Antibody Mutations at the Surface of Ubiquitin-like Protein pmt3/smt3

The target is the ubiquitin-like protein pmt3/smt3, and the binder is an antibody Fv.

Target sequence: MNDERSNASEEREEKKPVSTEHVNLKDGNEVFFKIKRGTALKKLMETYCERQGKNMAAVRFLVDGERIQPTQSPEDLDMEDGDTIEVMM

Starting design, heavy chain (H:) and light chain (L:), each numbered sequentially along the chain shown: VH: QVQLVQSGAEVKKPGASVKVSCKASGYTFTDYNMNWVRQAPGQGLEWIGVIQPEADIEWLDQKFKDRVTITVDKSTSTAYMELSSLRSEDTAVYYCARWDKTLRAFDYWGQGTLVTVSS VL: EIVLTQSPATLSLSPGERATLSCRASESLTEDGRTGLNWFQQKPGQPPKLLIHAASSLASGVPSRFSGSGSGTDFTLTISSLEPEDFAVYFCQQDKVIPSTFGGGTKVEIK

Backbone model:
């Protein structure tokens, strides 16, 4: 997976774009999420659990086998479009 | 009183895009998920996707993931659904529907927007 | 994806008669004591209207002649005595999993 956005702007004095772009993520059940790159993943976790009728404390969210911390954003994790969030009960 | 008011009917050619609006009133817009559901003439109902307006988090059915974008404008309490690369089988009435987490049901629906795709 | 099968497709009855509509799910809609099965009424040119949620709970403002029953995979909507305004199409819908799915509908028409 090639992520060129972070490298392309490092040496310029121009104001870097604020990331307002969304990242398209998916879970394993064929539903696709779109979330802003700067949004704390806690909000995704809460939205998911509310819709699925699950207690958030009983659910784990993983990226590449590592548990997501609620304060992290897709940008913090360097996530790309098409990345999968695993949901474990 | 809860109301969902949708934009008017559209006639489109195959390959075009359409953007349907749904203006909400009578409740706190960001407290409820907004869903989009369509109904082809004489057919049943098909769920397209949902948006959580506070966090701007969108979920889509796989069959729509490449063609649908759901957005909100919080300042006007309006949800939008844009469907691109239109085909004749996309001819349907498109509904917005509010999801209530306590009921776990679509408790209020817009009046529907007929989108007709014809060559 | 959960498939909902409604029967009959059409129910021809007179005002004052009892209507019994069936919805069958391809897998159980009951989990942890909660059943994710809703019923909607739709008249021509109108959006669906919520009648029943959680299989048997009557939505606000819906007349008591409407009732829902069932659990697991088999569900019934009953209209105890049909009024003229009850001739419409009725859909069941599952809210257990995304994507949400709907039955094909039962049309209740005047005999």
């Amino acid at each position: 997976m090639n992520d060129e956005r972070s490298n392309a702007s490092e040496e310029r004095e121009e104001k870097k774009p604020v990331s307002t772009e969304h990242v398209n993520l998916k879970d394993g059940n064929e539903v696709f999420f779109k979330i802003k790159r700067g949004t704390a993943l806690k909000k995704l976790m809460e939205t998911y659990c509310e819709r699925q009728g699950k207690n958030m404390a009983a659910v784990r969210f993983l990226v590449d086998g590592e548990r997501i911390q609620p304060t992290q954003s897709p940008e913090d994790l360097d996530m790309e479009d098409g990345d999968t969030i695993e949901v474990m009960m | 009183q809860v109301q969902l008011v949708q934009s008017g009917a559209e006639v489109k050619k195959p390959g075009a895009s359409v953007k349907v609006s749904c203006k909400a009133s009578g409740y706190t817009f960001t407290d409820y998920n907004m869903n989009w559901v369509r109904q082809a003439p004489g057919q049943g109902l098909e769920w397209i996707g949902v948006i959580q307006p506070e966090a701007d988090i969108e979920w889509l059915d796989q069959k729509f993931k490449d063609r649908v974008t759901i957005t909100v404008d919080k300042s006007t309490s309006t949800a939008y659904m844009e469907l691109s690369s239109l085909r004749s089988e996309d001819t349907a009435v498109y509904y917005c529907a509010r999801w209530d987490k306590t009921l776990r049901a679509f408790d209020y629906w817009g009046q529907g927007t007929l989108v007709t795709v014809s060559s | 994806e959960i498939v909902l099968t409604q029967s009959p497709a059409t129910l021809s009855l007179s005002p004052g008669e009892r209507a019994t509509l069936s919805c069958r799910a391809s897998e159980s809609l009951t989990e942890d004591g909660r059943t994710g099965l809703n019923w909607f009424q739709q008249k021509p040119g109108q959006p669906p209207k919520l009648l029943i949620h959680a299989a048997s709970s009557l939505a606000s403002g819906v007349p008591s002649r409407f009732s829902g029953s069932g659990s697991g995979t088999d569900f019934t909507l009953t209209i105890s005595s049909l009024e003229p305004e009850d001739f419409a199409v009725y859909f069941c819908q599952q809210d257990k999993v995304i994507p949400s799915t709907f039955g094909g509908g039962t049309k209740v028409e005047i005999k």

Every structure and every binding outcome below is computed from predicted complexes, and none has been measured.

1. The first mutant is H:I57Q/H:W99H, built on the starting design, which is the first running best. On this prediction, the pair would make binding much weaker, so the starting design stays. H:I57, in CDR-H2, packs on the target's I35, K43 and L44; H:W99, in CDR-H3, packs on its E50 and R51. The mutant's complex is not modelled with confidence, so its new contacts cannot be read. A likely reason is that polar glutamine suits I35 and L44 less well than isoleucine does, but the two mutations are not separated.

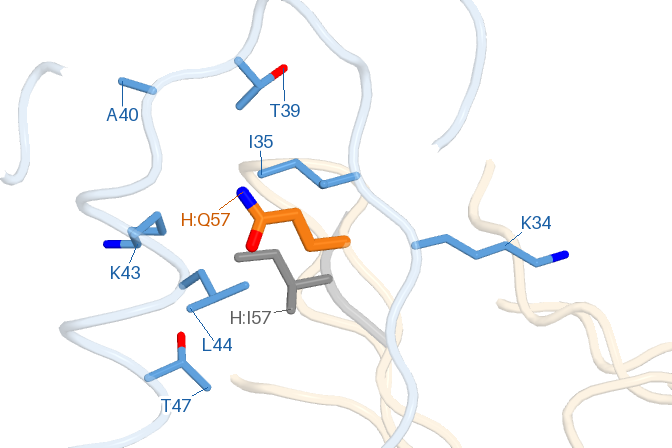
H:I57Q, with the old side chain in gray, the new one in orange and the target's I35, K43 and L44 among the residues in blue. Dashes in these pictures mark polar contacts in a single prediction; some don't hold up in repeat predictions, and the text doesn't count them.

2. The next mutant is H:D56T/L:R34Q. With both in place, the binder plausibly binds the target about the same, by prediction, and the running best is kept. H:D56, in CDR-H2, forms a salt bridge with the target's K36. Threonine has no charge to offer and only grazes K34. L:R34, in CDR-L1, has no steady contact with the target before or after mutation. Meanwhile H:E54 gains a salt bridge with K43, which may make up for the lost one.

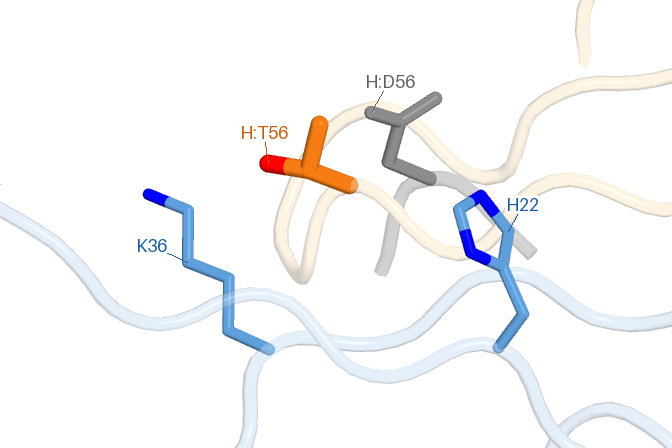
H:D56T beside the target's H22 and K36.

3. Here the mutations are L:D95G/L:I98L, both in CDR-L3. If this mutant is tested, it is expected to come out behind the running best, which stays. L:D95 makes a salt bridge with the target's R51, whereas glycine has no side chain to do so. L:L98 still packs on V31 and R51, as isoleucine did, and its backbone adds a hydrogen bond to Q52. H:R104 loses its hydrogen bond to the backbone of E50. The missing negative charge near R51 is the likelier cause, though the pair was tried together.

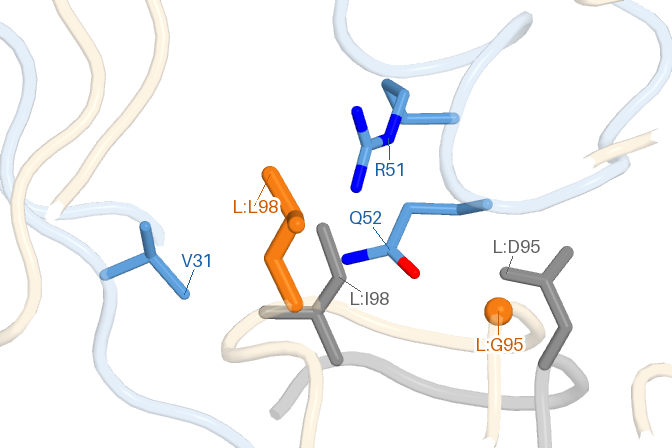
L:D95G and L:I98L beside the target's V31, R51 and Q52.

4. This mutant is H:I57Y/L:D95I. With it, the predicted hold of the binder on the target loosens greatly, and the running best is unchanged. H:Y57 keeps the contacts with I35, K43 and L44 and adds T47, with hydrogen bonds to T47 and to the backbone of K43. H:N35 also gains a hydrogen bond to R51. Against this, L:I95 cannot form the salt bridge with R51, and H:K101 loses its own with E50. Lost charge pairing may outweigh the gains, but neither mutation can be singled out.

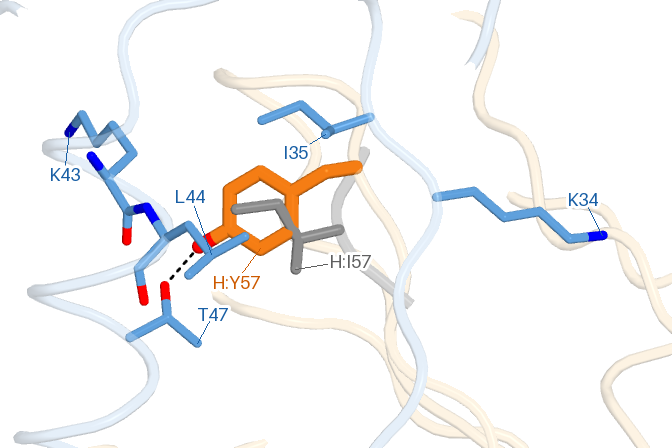
H:I57Y beside the target's I35, K43, L44 and T47.

5. The mutant H:I57F/H:W99L comes next. Next to the running best, it is predicted to bind the target far worse, and it is set aside. The modelled complex is again too uncertain to show what either new residue touches. Phenylalanine is as greasy as isoleucine, so lost hydrophobicity does not explain the result at position 57. Leucine is smaller than tryptophan and not aromatic, and it plausibly covers E50 and R51 less well.

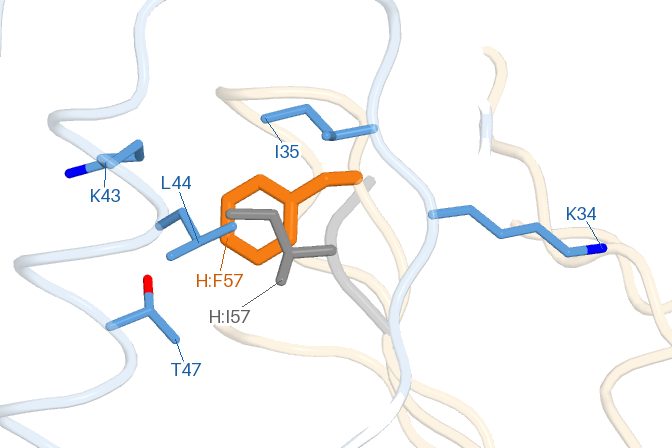
H:I57F beside the target's I35, K43, L44 and T47.

6. H:A55T/H:W99Q joins a CDR-H2 mutation to one in CDR-H3. This mutant is predicted to lose a great deal of affinity, so the running best stands. H:T55 packs on the target's K43 just as alanine did, and nearby H:Q52 gains a hydrogen bond to T47. H:Q99, however, leaves E50 and only brushes R51, while L:D95 loses its salt bridge with R51. The contacts point towards the loss of the tryptophan's broad ring, without proving it.

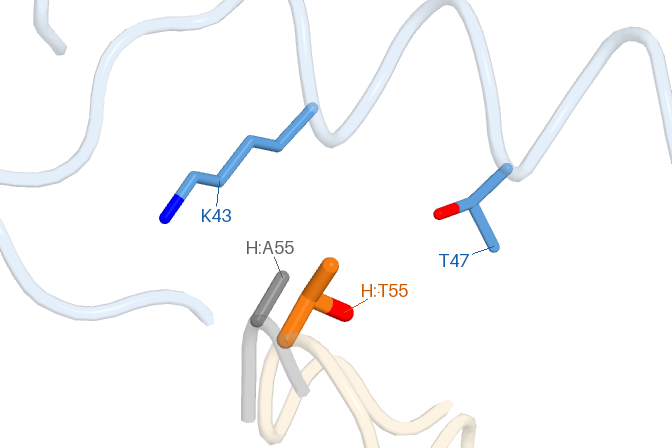
H:A55T beside the target's K43 and T47.

7. In H:I57W/L:S100T, the light-chain change lies in CDR-L3. On this prediction, the mutant would make binding much weaker, and it is not carried forward. H:W57 still packs on I35 and L44 and reaches F33 and T47, but it gives up K43. L:T100 touches R51 as lightly as serine did. Tryptophan is much bulkier than isoleucine and may fit poorly here, although the contacts alone do not account for so large a drop.

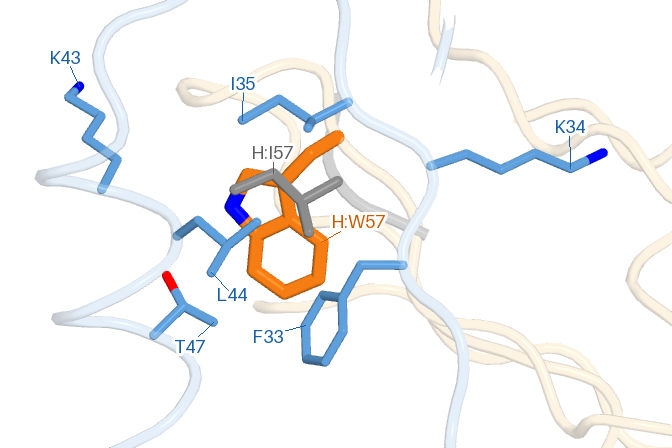
H:I57W beside the target's F33, I35, L44 and T47.

8. The mutant H:D56Q/H:W99K changes both heavy-chain loops. With it in place, the binder plausibly binds the target far worse, by prediction, and the running best remains. Glutamine removes the negative charge that pairs with K36, and lysine replaces the aromatic ring lying on E50 and R51. No reliable arrangement of the mutant on the target is modelled. One plausible reason is that lysine brings a positive charge close to R51, which is also positive.

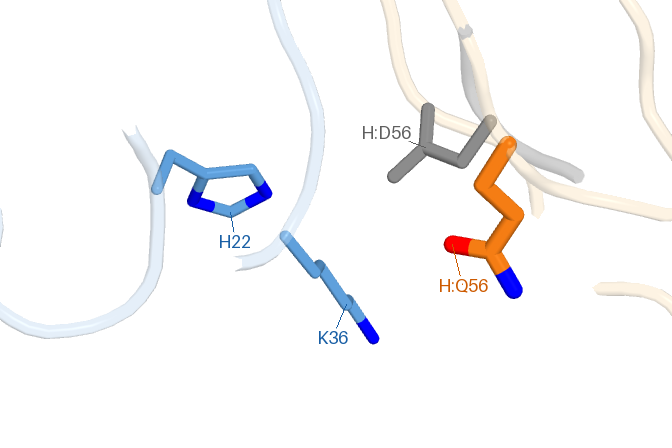
H:D56Q beside the target's H22 and K36.

9. H:E58W/H:K101Y also spans CDR-H2 and CDR-H3. If tested, this mutant is expected to come out far behind the running best, which is retained. H:E58 packs on the target's K34 and pairs with it backbone to backbone; H:K101 forms a salt bridge with E50. The mutant's placement is too uncertain for its contacts to be compared. Tyrosine carries no charge to pair with E50, which may contribute, but the bulky tryptophan is an equally open suspect.

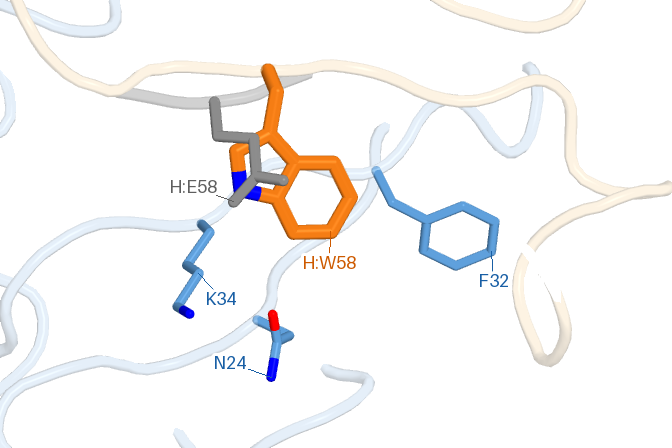
H:E58W beside the target's N24, F32 and K34.

10. The mutant H:I57A/H:E58W alters two neighbours in CDR-H2. With it, the predicted hold on the target loosens greatly, and the running best is kept. The binder shifts on the target: H:W58 pairs through its backbone with F32 instead of K34, and H:A57 reaches only F33. The salt bridge from H:D56 to K36 is lost, as is the backbone pairing of H:L60 with F32. Alanine is probably too small to fill isoleucine's place, though the shift may owe as much to the tryptophan.

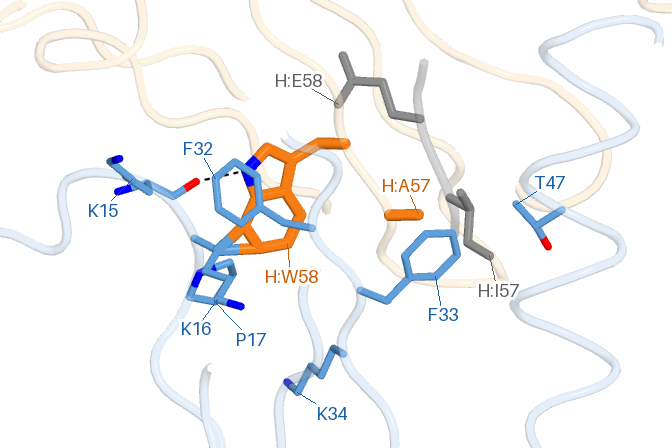
H:I57A and H:E58W beside target residues including F32, F33, K34 and T47.

11. Now the mutations are H:E58G/H:K101E. Next to the running best, this mutant is predicted to bind the target far worse, and it goes no further. Glycine has no side chain to pack on K34, and glutamate reverses the charge that H:K101 sets against E50. The model gives no trustworthy position for the complex. Two negative charges, H:E101 and the target's E50, would be expected to repel each other, but the share owed to each mutation is unknown.

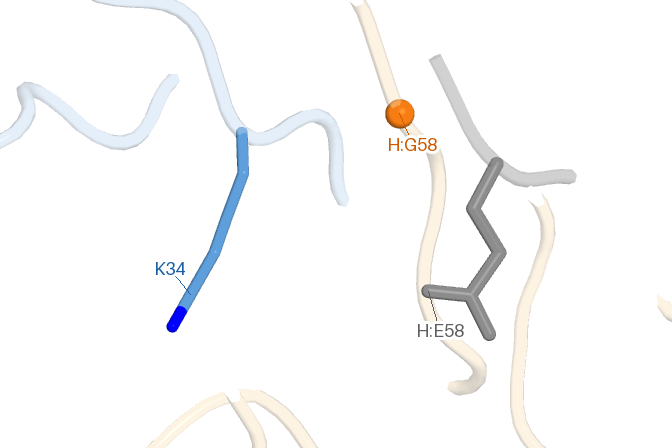
H:E58G beside the target's K34.

12. H:W99Y/H:R104V places both changes in CDR-H3. The mutant is predicted to lose a great deal of affinity, leaving the running best in place. H:Y99 still packs on R51 but no longer on E50. H:V104 has no steady contact, whereas the arginine side chain hydrogen-bonds to the backbone of E50 and R51. A new salt bridge between H:E54 and K43 does not rescue the mutant. Valine cannot make the arginine's hydrogen bonds, which is a likely part of the loss.

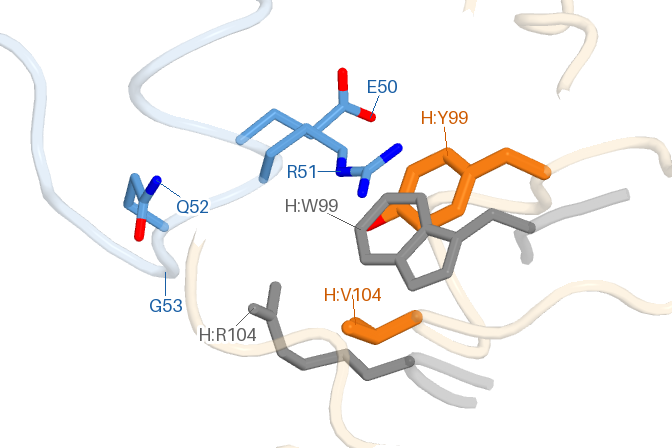
H:W99Y and H:R104V beside the target's E50, R51, Q52 and G53.

13. The mutant L:V97G/L:S100E changes CDR-L3 twice. On this prediction, it would make binding stronger, and both mutations are carried forward in a new running best. L:S100 only grazes R51, while L:E100 forms a salt bridge with it. L:D95 gives up its own salt bridge to R51, and H:N35 gains a hydrogen bond there. L:G97 makes only slight contact with R51 and Q52. The better-placed negative charge probably helps, though glycine's share is not isolated.

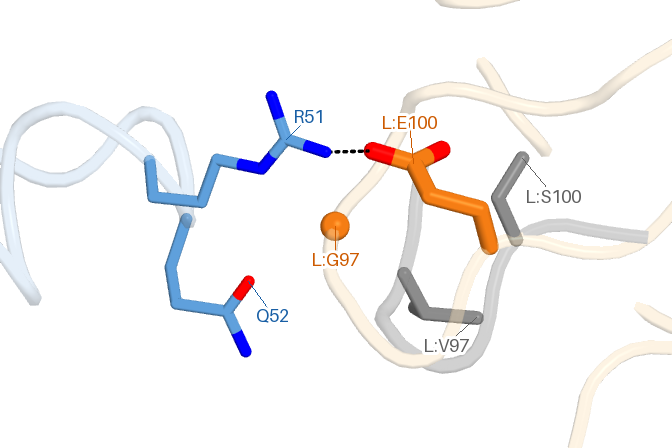
L:V97G and L:S100E beside the target's R51 and Q52.

14. Built on that mutant, H:N33T/H:F106H changes CDR-H1 and CDR-H3. With it in place, the binder plausibly binds the target better, by prediction, and it becomes the running best. H:N33 merely skims E50 and R51, whereas H:T33 hydrogen-bonds to R51. H:F106 hardly meets R51, and H:H106 has no steady contact. H:Q52 now also packs on K43 and H:W59 on L44, while H:K101 loses its salt bridge with E50. The new bond to R51 is a plausible reason, but the pair was not split.

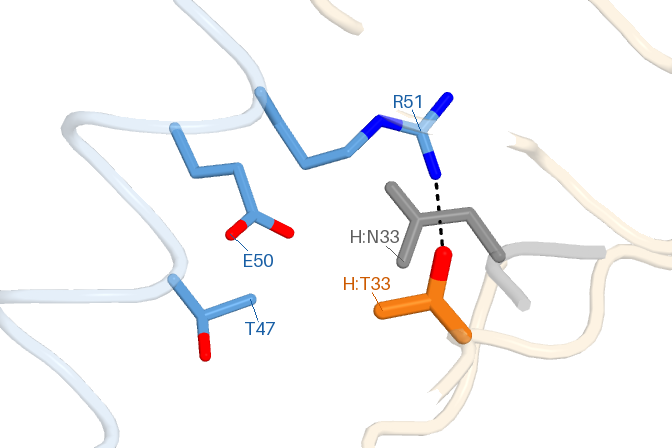
H:N33T beside the target's T47, E50 and R51.

15. On this new background, the mutant is H:D56E/L:G36S. If tested, it is expected to come out about level with the running best, which stays. Glutamate keeps the negative charge but is longer, and here it only skirts K34 and K36 without the salt bridge. L:G36, in CDR-L1, lacks steady contact with the target, as does its serine replacement. The salt bridge to K36 seems to count for little in the prediction.

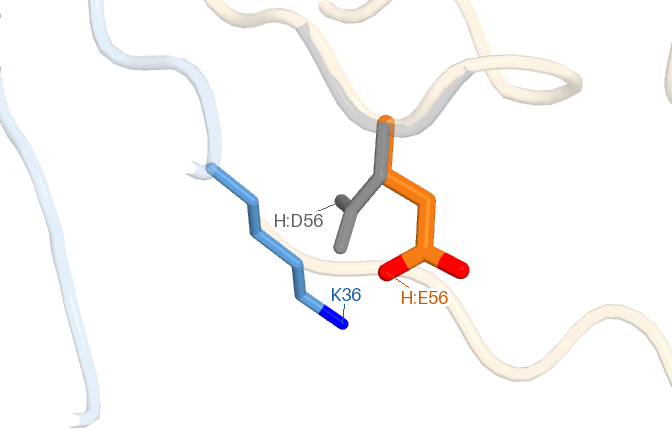
H:D56E, from the mutant with L:G36S, beside the target's K36.

16. H:D56E returns in H:D56E/L:T35I. With this mutant, the predicted hold of the binder on the target is essentially unchanged, and the running best is kept. This time H:E56 does form the salt bridge with K36, as aspartate does. L:T35, in CDR-L1, has no steady contact before or after becoming isoleucine. Keeping the same charge at position 56 plausibly explains the level result.

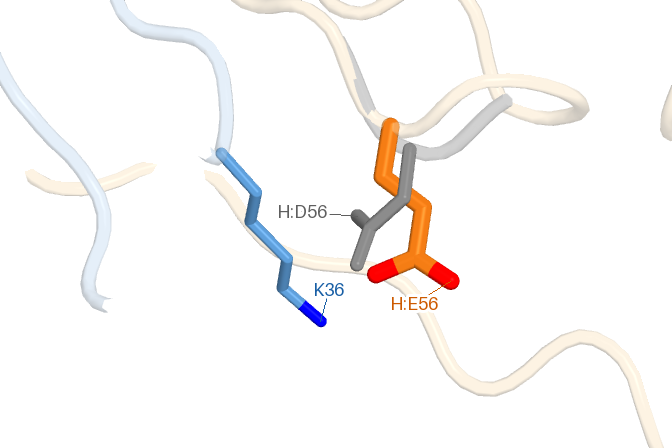
H:D56E, from the mutant with L:T35I, beside the target's K36.

The overall best is the mutant from paragraph 14, which carries L:V97G/L:S100E/H:N33T/H:F106H and is predicted to bind far better than the starting design.

Final design: VH: QVQLVQSGAEVKKPGASVKVSCKASGYTFTDYTMNWVRQAPGQGLEWIGVIQPEADIEWLDQKFKDRVTITVDKSTSTAYMELSSLRSEDTAVYYCARWDKTLRAHDYWGQGTLVTVSS VL: EIVLTQSPATLSLSPGERATLSCRASESLTEDGRTGLNWFQQKPGQPPKLLIHAASSLASGVPSRFSGSGSGTDFTLTISSLEPEDFAVYFCQQDKGIPETFGGGTKVEIK

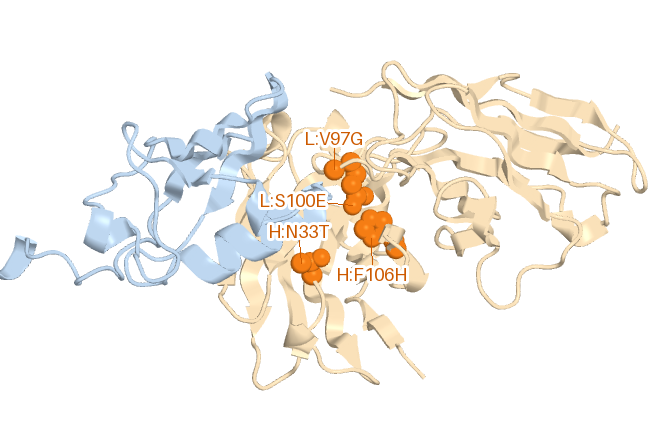
The whole final complex, with the target in pale blue, the binder in pale orange and the side chains that differ from the start as orange spheres.

What the predictions favor is a binder that meets both the greasy and the charged parts of this surface. In CDR-H2, isoleucine at H:57 sits against I35, K43 and L44; polar, aromatic and smaller replacements all fared far worse, though always with a partner mutation. H:E58 is best left alone, since tryptophan and glycine both accompanied large losses. H:D56 is more tolerant: threonine and glutamate came out level, and glutamine failed only alongside a change at H:W99.

In CDR-H3, the predictions favor tryptophan at H:99, over E50 and R51. Every substitute tried there, including tyrosine, came with a large loss, again never alone. H:R104 is worth keeping for its hydrogen bonds to the target's backbone. Lysine at H:101 suits the acidic E50, yet the final design keeps only packing there, so the salt bridge does not look essential.

R51 is the recurring partner. The predictions favor a negative charge from CDR-L3, at L:100 or L:95, and a small polar residue at H:33. What to avoid is leaving R51 without an acidic partner, setting a negative charge against E50, or trading the tryptophan at H:99 for something smaller. Because the mutations came in pairs, these remain leads to test one at a time.